# Editing a nanobody against phosphoribosyl-AMP cyclohydrolase

The target, phosphoribosyl-AMP cyclohydrolase from Corynebacterium diphtheriae: MDDPASYELDPSIAQRVKFNSAGLVPAVVQSTDGEVLMLAWMDAHALAYTIATRKGTYFSRSRNEYWIKGLTSGHTQQVTGLQLDCDGDTVLMTVVQQGGACHTGDRTCFDADVII

The starting nanobody: EVQLVESGGGVVQPGGSLRLSCAASGFTSNTLFMYWYRQAAGIERELIASITRSGVTYYVDSVKGRFTISRDNSENTMYLQMNSLRAEDTGLYYCAKLDSLSPRPRIIFSGELYWGQGTLVTVSS

A model of the two together, with the target as the first chain:
């Protein structure tokens, strides 16, 4: 299996992204119709791998490792768009989501505990 | 108007080599990634290799060490050198591209891939 860590982000993209002190940027992940599915973290390698393969790929802070969304579950994310917020410190990813985006089985990771 | 035209397909024996080309009319320097996909009969298209504008490459495991992707931005052409061909490499080979730039400075890319029509590779034993 190919390792995201071996992928270098194109310098013309890397210079536009404001990574935090840990080398990470948050990614808001939305469906093609604008439904917010999840929030995850990416480093430059995860971004490079995502762009090259069009597979949603994230960095787990708790496990200190990459994960490719749906690689084992089949609930994959095909990336159709990538954009930055106004400060360049957040990524918005647009995906076609196969099945639920959340490990709970829900469509989104925000479905389970509604406060308001 | 962008058209992607693959060429170089044909019939080869196992162990043989082919070089595929993908030429773009209207090809521009804002192409972020170029891709080779293949489609065997009865199977969905699968990505086999990709290359960035700066020359960074990706290969699926089944072709690593046998296939080499390259691009020549000055000639608006991408190539796939296929060595040590096997029967399982038989299929229709498509090039595709992803443009990185848009009029909006915050968008890295948006939209679907642009596709070529494909070139047939047959590895016949």
């Amino acid at each position: 299996m190919d390792d995201p860590a071996s992928y270098e982000l194109d310098p013309s993209i890397a210079q536009r992204v404001k990574f935090n002190s840990a080398g990470l940027v948050p990614a808001v992940v939305q469906s093609t119709d604008g439904e917010v599915l999840m929030l995850a973290w990416m480093d430059a390698h995860a971004l490079a791998y995502t762009i090259a393969t069009r597979k949603g790929t994230y960095f787990s802070r708790s496990r200190n490792e990459y994960w490719i969304k749906g690689l084992t579950s089949g609930h994959t994310q095909q990336v159709t768009g990538l954009q930055l917020d106004c400060d360049g410190d957040t990524v918005l990813m647009t995906v076609v989501q196969q099945g639920g985006a959340c490990h709970t089985g829900d469509r989104t990771c925000f479905d389970a505990d509604v406060i308001i | 108007e962008v058209q992607l035209v693959e060429s170089g397909g044909g019939v080869v024996q196992p162990g043989g080599s082919l070089r595929l080309s993908c030429a773009a009319s209207g090809f521009t320097s804002n192409t972020l990634f170029m891709y080779w996909y293949r489609q065997a009969a009865g199977i969905e298209r699968e990505l086999i290799a990709s290359i960035t504008r700066s020359g960074v490459t990706y290969y699926v495991d089944s072709v690593k060490g046998r296939f080499t992707i390259s691009r020549d931005n000055s000639e608006n052409t991408m190539y796939l050198q296929m060595n040590s061909l096997r029967a399982e490499d038989t299929g229709l080979y498509y090039c595709a591209k992803l443009d990185s730039l848009s009029p909006r400075p915050r968008i890295i890319f948006s939209g679907e891939l642009y596709w070529g029509q494909g070139t047939l590779v047959t590895v016949s034993s």

The site combined a target strand, Val79 to Leu84, with helical residues including Ile13, Arg16, Ile51 and Ala52, and loops carrying Tyr7, Asp10 and Arg54. The nanobody's third binding loop, CDR3, paired backbone to backbone with the strand and rested Ile108 and Phe109 against it. Phe33 and Tyr35 of CDR1 met target Ile51, while Tyr58 of CDR2 touched target Tyr7.

All structures and binding outcomes here were computed, and none was measured experimentally. Numbering is sequential along each chain rather than by an antibody scheme, and residues are the nanobody's unless assigned to the target. Each round edited the incumbent, the best design so far.

## Round 1: L98T, D99E, R106G

With L98T, D99E and R106G in CDR3, the design outperformed the start in silico. Arg106 had lain against target Leu84 and Cys86 and hydrogen-bonded to the latter's backbone. Glycine kept only the backbone bond to target Leu84, which needs no side chain. Positions 98 and 99 still made little or no contact, while Tyr35 gained a hydrogen bond to target Arg54. All three edits were carried forward, their separate effects unknown.

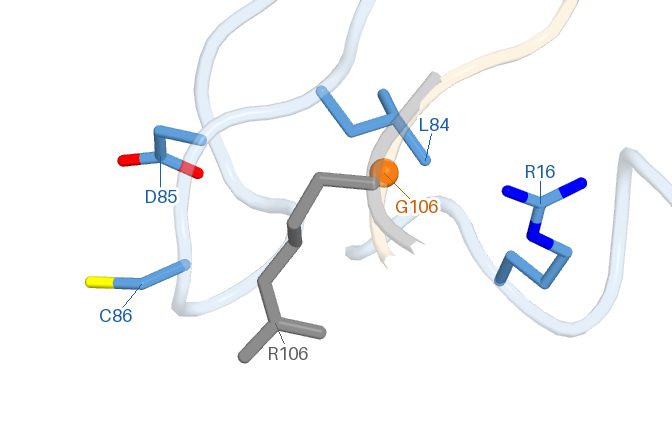
R106G, with the old side chain gray, the new residue orange and target Arg16, Leu84, Asp85 and Cys86 blue. In every panel, a dashed line is a polar contact in that particular model; the discussion ignores those that don't recur across predictions.

## Round 2: V56Y, I107V, E112P

V56Y, I107V and E112P left the design about level by the score. In CDR2, the larger Tyr56 reached target Pro11 as well as Asp10. In CDR3, Val107 picked up target Gln83, while Pro112 lost the glutamate's contact with target Thr80. Ser50 and Tyr58 also gained contacts, but the incumbent stayed.

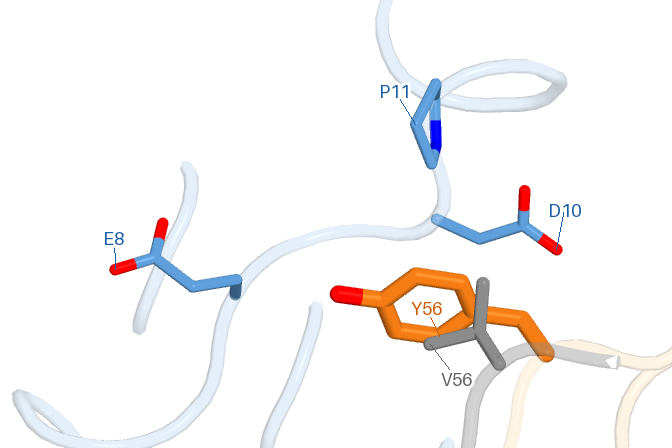
V56Y beside target Glu8, Asp10 and Pro11.

## Round 3: T52Q, F109L, S110T, G111Y

The combination of T52Q, F109L, S110T and G111Y was far inferior by the score, and the nanobody could not be placed reliably. Previously, Thr52 in CDR2 had hydrogen-bonded to target Asp10, Phe109 had bridged strand and helix, and Gly111 had paired with the backbone of target Thr80. Disturbing these together may have been too much, but no single edit could be blamed.

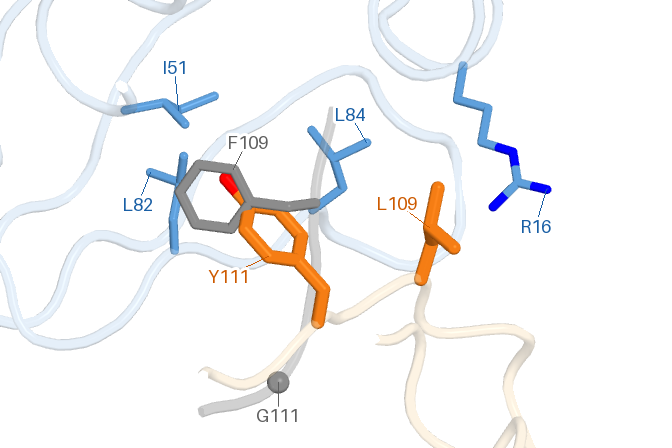
F109L and G111Y with target Arg16, Ile51, Leu82 and Leu84, the old binder laid onto the new pose.

## Round 4: V56Y, S110K, E112P

V56Y, S110K and E112P underperformed badly in silico, leaving no trustworthy arrangement of the complex. Ser110 in CDR3 had only grazed target Thr80 and Gly81. Since the other two edits had been tolerated in round 2, the long, charged lysine was a suspect in this background.

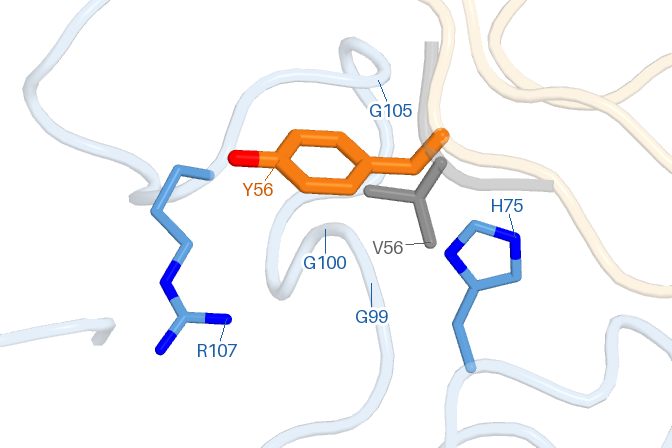
V56Y with target His75, Gly99, Gly100, Gly105 and Arg107, the old binder overlaid on the new pose.

## Round 5: V56Y, I107V, S110K

Combining V56Y, I107V and S110K gave a far inferior design by the score. Its placement was too uncertain to tell whether position 56 still touched target Asp10, or whether 107 kept its backbone bond to target Arg16. Again, lysine at 110 was the only edit absent from round 2.

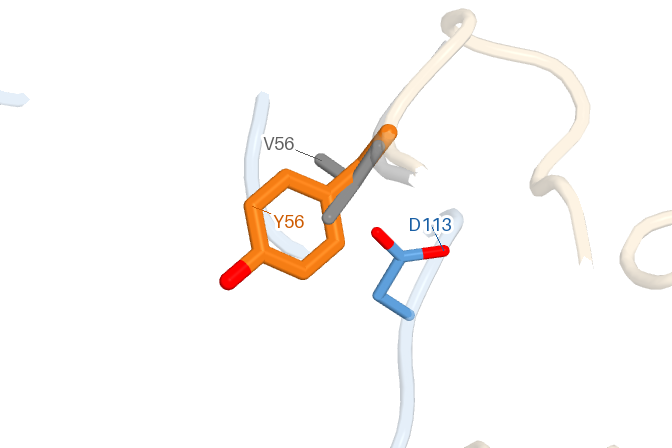
V56Y and target Asp113, with the old binder superposed on the new pose.

## Round 6: R53S, V56Y, I107V, E112P

R53S, V56Y, I107V and E112P together were superior by the score, and all entered the incumbent. As in round 2, Tyr56 covered target Asp10 and Pro11, Ser50 met target Ala52, and Tyr58 gained target Ala48 and a bond to the target's Asp10 backbone. The only sequence difference from that round was R53S in CDR2, which evidently tipped the balance. Neither arginine nor serine there held a steady contact, so the reason was unclear.

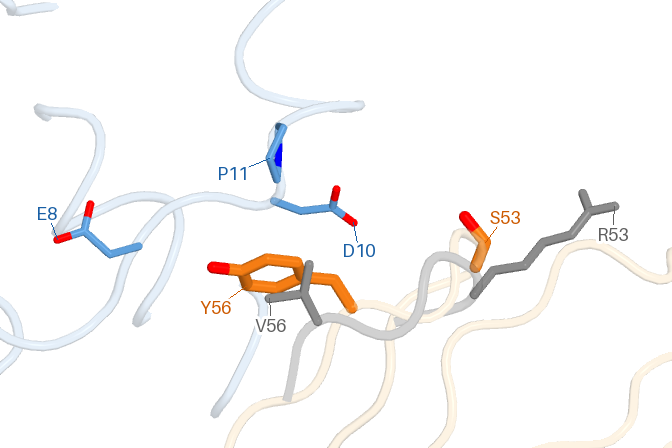
V56Y and R53S, shown with target Glu8, Asp10 and Pro11.

## Round 7: S50I, I108W

With S50I and I108W, the design heavily underperformed in silico and had no dependable placement. Ser50 had hydrogen-bonded to the backbone of target Ala52, which an isoleucine side chain cannot do. Ile108 had fitted against target Ile13 and Leu82, where tryptophan may have been too bulky. Either edit could have been responsible.

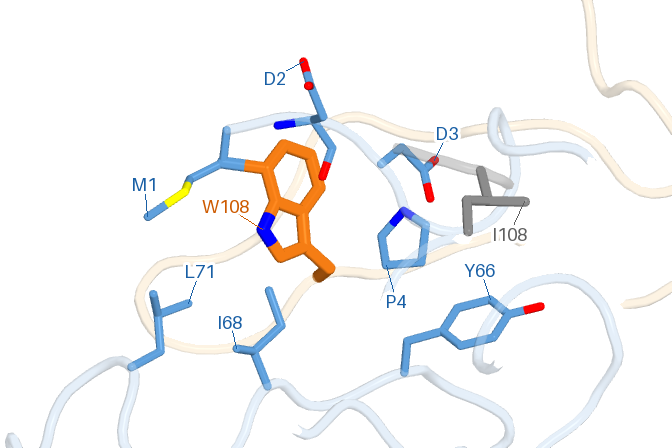
I108W with target residues including Asp2, Tyr66, Ile68 and Leu71, the old binder laid onto the new pose.

## Round 8: Y56I, T98L, G106R, P112E

Y56I and the reversions T98L, G106R and P112E proved far inferior by the score. Arg106 regained target Cys86, but Ile56 touched target Glu8 instead of Asp10 and Pro11. The hydrogen bonds from Tyr35 to target Arg54 and from Thr52 to target Asp10 disappeared, although Ser53 and Ser54 now bonded to that aspartate. The arginine's extra contacts apparently could not offset the other changes.

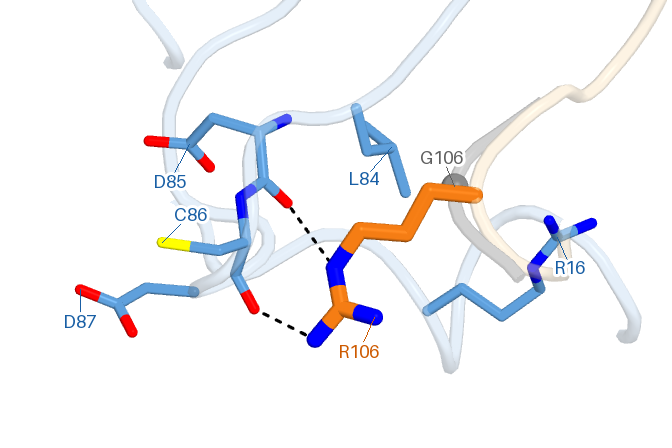
G106R near target Arg16 and Leu84 through Asp87.

## Round 9: N30S, S110K

The pair N30S and S110K underperformed by a wide margin in silico, with no reliable docking geometry. Asn30 in CDR1 had made no lasting contact and Ser110 very little, so the old contacts offered no explanation. Lys110 had still not been tested alone.

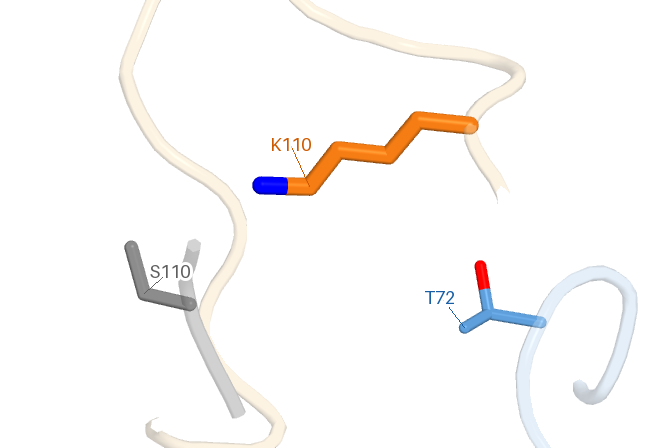
S110K and target Thr72, with the old binder overlaid on the new pose.

## Round 10: Y58W, P105Q

Y58W and P105Q made the design far inferior by the score. Tyr58 had touched target Tyr7, Ala48 and Ala52 while hydrogen-bonding to the backbone of target Glu8 and Asp10. Tryptophan bonded to target Asp2 and Tyr7 instead, and neighbouring Tyr59 lost its backbone bond to target Tyr7. Position 105 in CDR3 had no steady contact in either model, making the lost tyrosine hydroxyl a plausible but unproven cause.

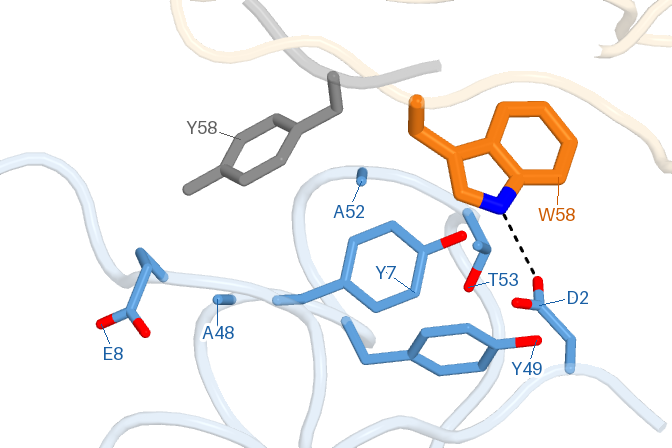
Y58W among target residues including Asp2, Tyr7, Glu8, Ala48, Ala52 and Thr53.

## Round 11: L32D, P103S

L32D in CDR1 and P103S in CDR3 outperformed the incumbent in silico, and both were kept. Neither position steadily touched the target before or after, so contacts did not explain the gain. A more polar surface or a freer loop might have helped.

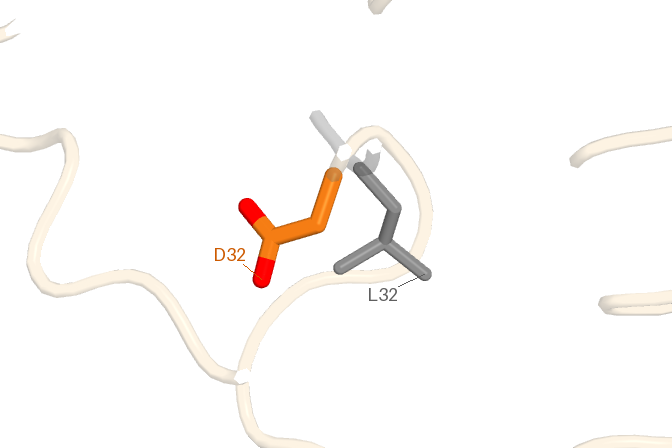
L32D, with no target residue near enough to draw.

## Round 12: S50K, T52N

The CDR2 edits S50K and T52N were far inferior by the score, and the nanobody's position became uncertain. Ser50 had bonded to the backbone of target Ala52, and Thr52 to target Asp10. Their short hydroxyl side chains may have suited a spacing that lysine or asparagine could not match.

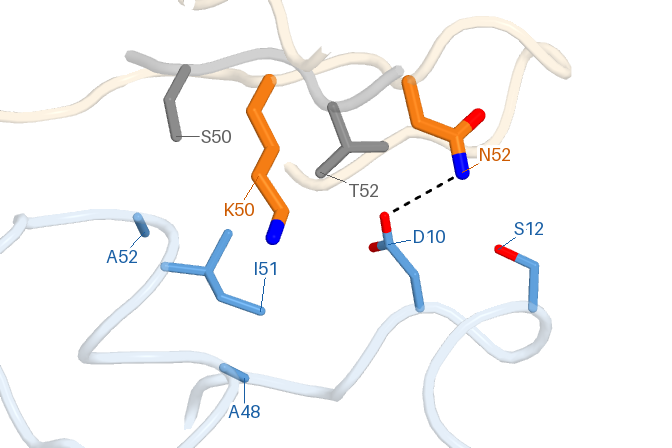
S50K and T52N with target Asp10, Ser12, Ala48, Ile51 and Ala52.

## Round 13: D32Y, F33Y, S103G, F109I

D32Y, F33Y, S103G and F109I roughly matched the incumbent in silico and were not adopted. Ile109 lost target Val79 and Thr80 but retained target Ile51, Arg54, Gly81 and Leu82, suggesting that another sizeable hydrophobic residue could serve. Tyr33 kept target Ile51 but lost target Ile13, while Ile108 gained contacts. Positions 32 and 103 remained uninvolved.

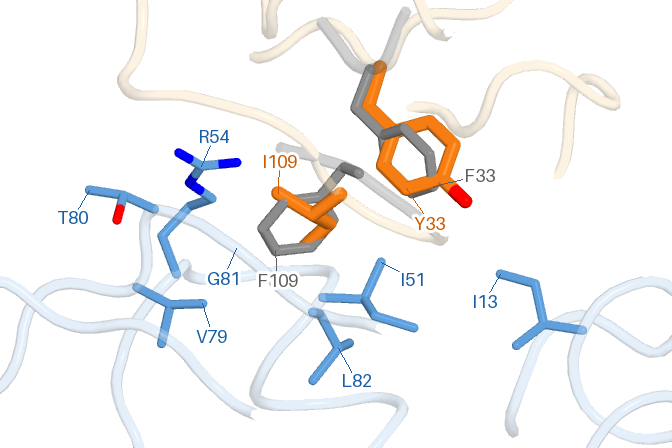
F109I and F33Y with target Ile13, Ile51, Arg54 and Val79 through Leu82.

## Round 14: F109A, P112L

F109A with P112L was inferior by the score. Ala109 preserved the backbone bond to target Leu82 but lost all the ring's packing. Leu112 settled against target Thr80, which seemingly could not compensate for the hydrophobic bulk removed between strand and helix.

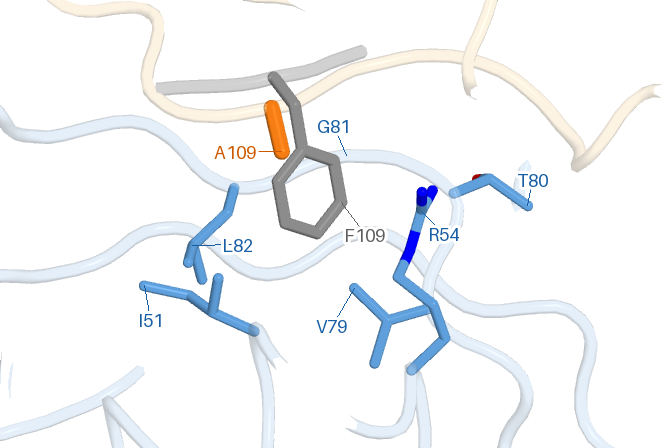
F109A beside target Ile51, Arg54 and Val79 through Leu82.

## Round 15: T98Q, V107N

The design carrying T98Q and V107N underperformed in silico. The longer Gln98 reached target Arg54 and hydrogen-bonded to it, but Tyr35 lost its bond to that arginine and Phe109 its contact. Asn107 kept the backbone bond to target Arg16, while Gly111 lost its pairing with target Thr80. The new bond may simply have displaced more useful interactions.

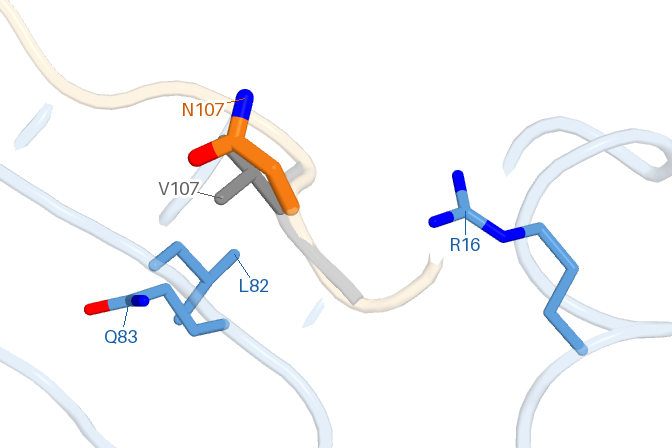
V107N near target Arg16, Leu82 and Gln83.

## Round 16: D32L, T52S, L101P, V107I

D32L, T52S, L101P and V107I came out far inferior by the score. Their own contacts did not show why: Ser52 still bonded to target Asp10, the Ile107 backbone to target Arg16, and positions 32 and 101 had no steady partners. Elsewhere, Tyr35 lost target Arg54 and framework Leu47 lost target Thr53. Proline might have reshaped CDR3, but its effect was not isolated.

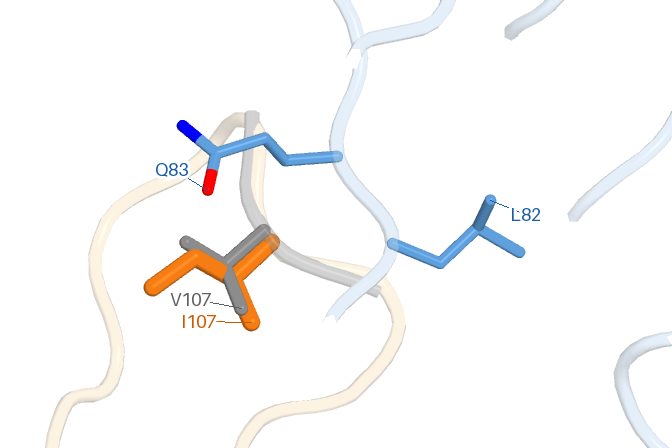
V107I beside target Leu82 and Gln83.

## Round 17: N30S, T31I, S110K

N30S, T31I and S110K were about even by the score, so the incumbent remained. The two CDR1 positions stayed off the interface, and Lys110 only brushed target Thr80, Gly81 and Gln83. Thr98 gained a bond to target Arg54, while framework Asp61 lost target Asp2. Lysine was therefore tolerable at 110, and the results of rounds 4, 5 and 9 probably depended on the surrounding sequence.

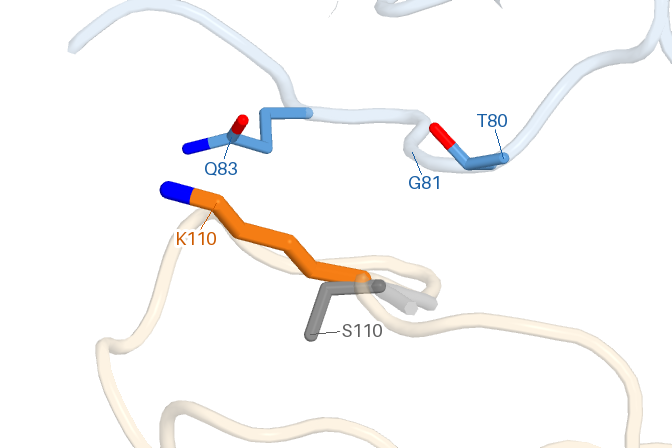
S110K with target Thr80, Gly81 and Gln83.

## The final design and what the target wants

The best design overall came from round 11: EVQLVESGGGVVQPGGSLRLSCAASGFTSNTDFMYWYRQAAGIERELIASITSSGYTYYVDSVKGRFTISRDNSENTMYLQMNSLRAEDTGLYYCAKTESLSSRPGVIFSGPLYWGQGTLVTVSS

It carried L32D, R53S, V56Y, L98T, D99E, P103S, R106G, I107V and E112P. It far outperformed the start in silico, with moderate confidence in its predicted interface.

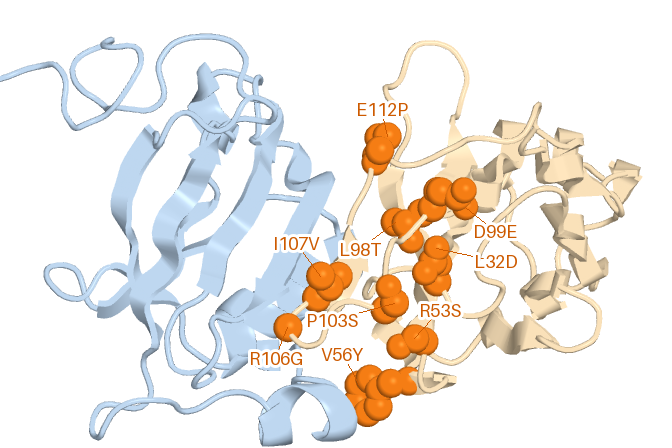
The final complex, target pale blue and binder pale orange, with side chains that differ from the start as orange spheres.

The predictions favor a CDR3 whose backbone pairs with target Thr80, Leu82 and Leu84 through positions 106, 108, 109 and 111. Glycine suffices at 106, while isoleucine at 108 and a substantial hydrophobic residue at 109 supply the packing. Beside them, Phe33 covers target Ile13 and Ile51, and Tyr35 hydrogen-bonds to the target's Ile51 backbone and Arg54.

In CDR2, the models favor small hydroxyl residues at 50 and 52, facing target Ala52 and Asp10, and serine over arginine at 53. Tyrosine at 58 offers both a ring and a hydroxyl to the target's Tyr7 to Asp10 loop, and tyrosine also fits at 56.

The predictions argue against bulky residues at 50, tryptophan at 58 or 108, and alanine at 109, and suggest caution with lysine at 110, although each was tried only alongside other edits. They also show that added contacts need not improve a design, and that loop positions with no steady target contact can matter.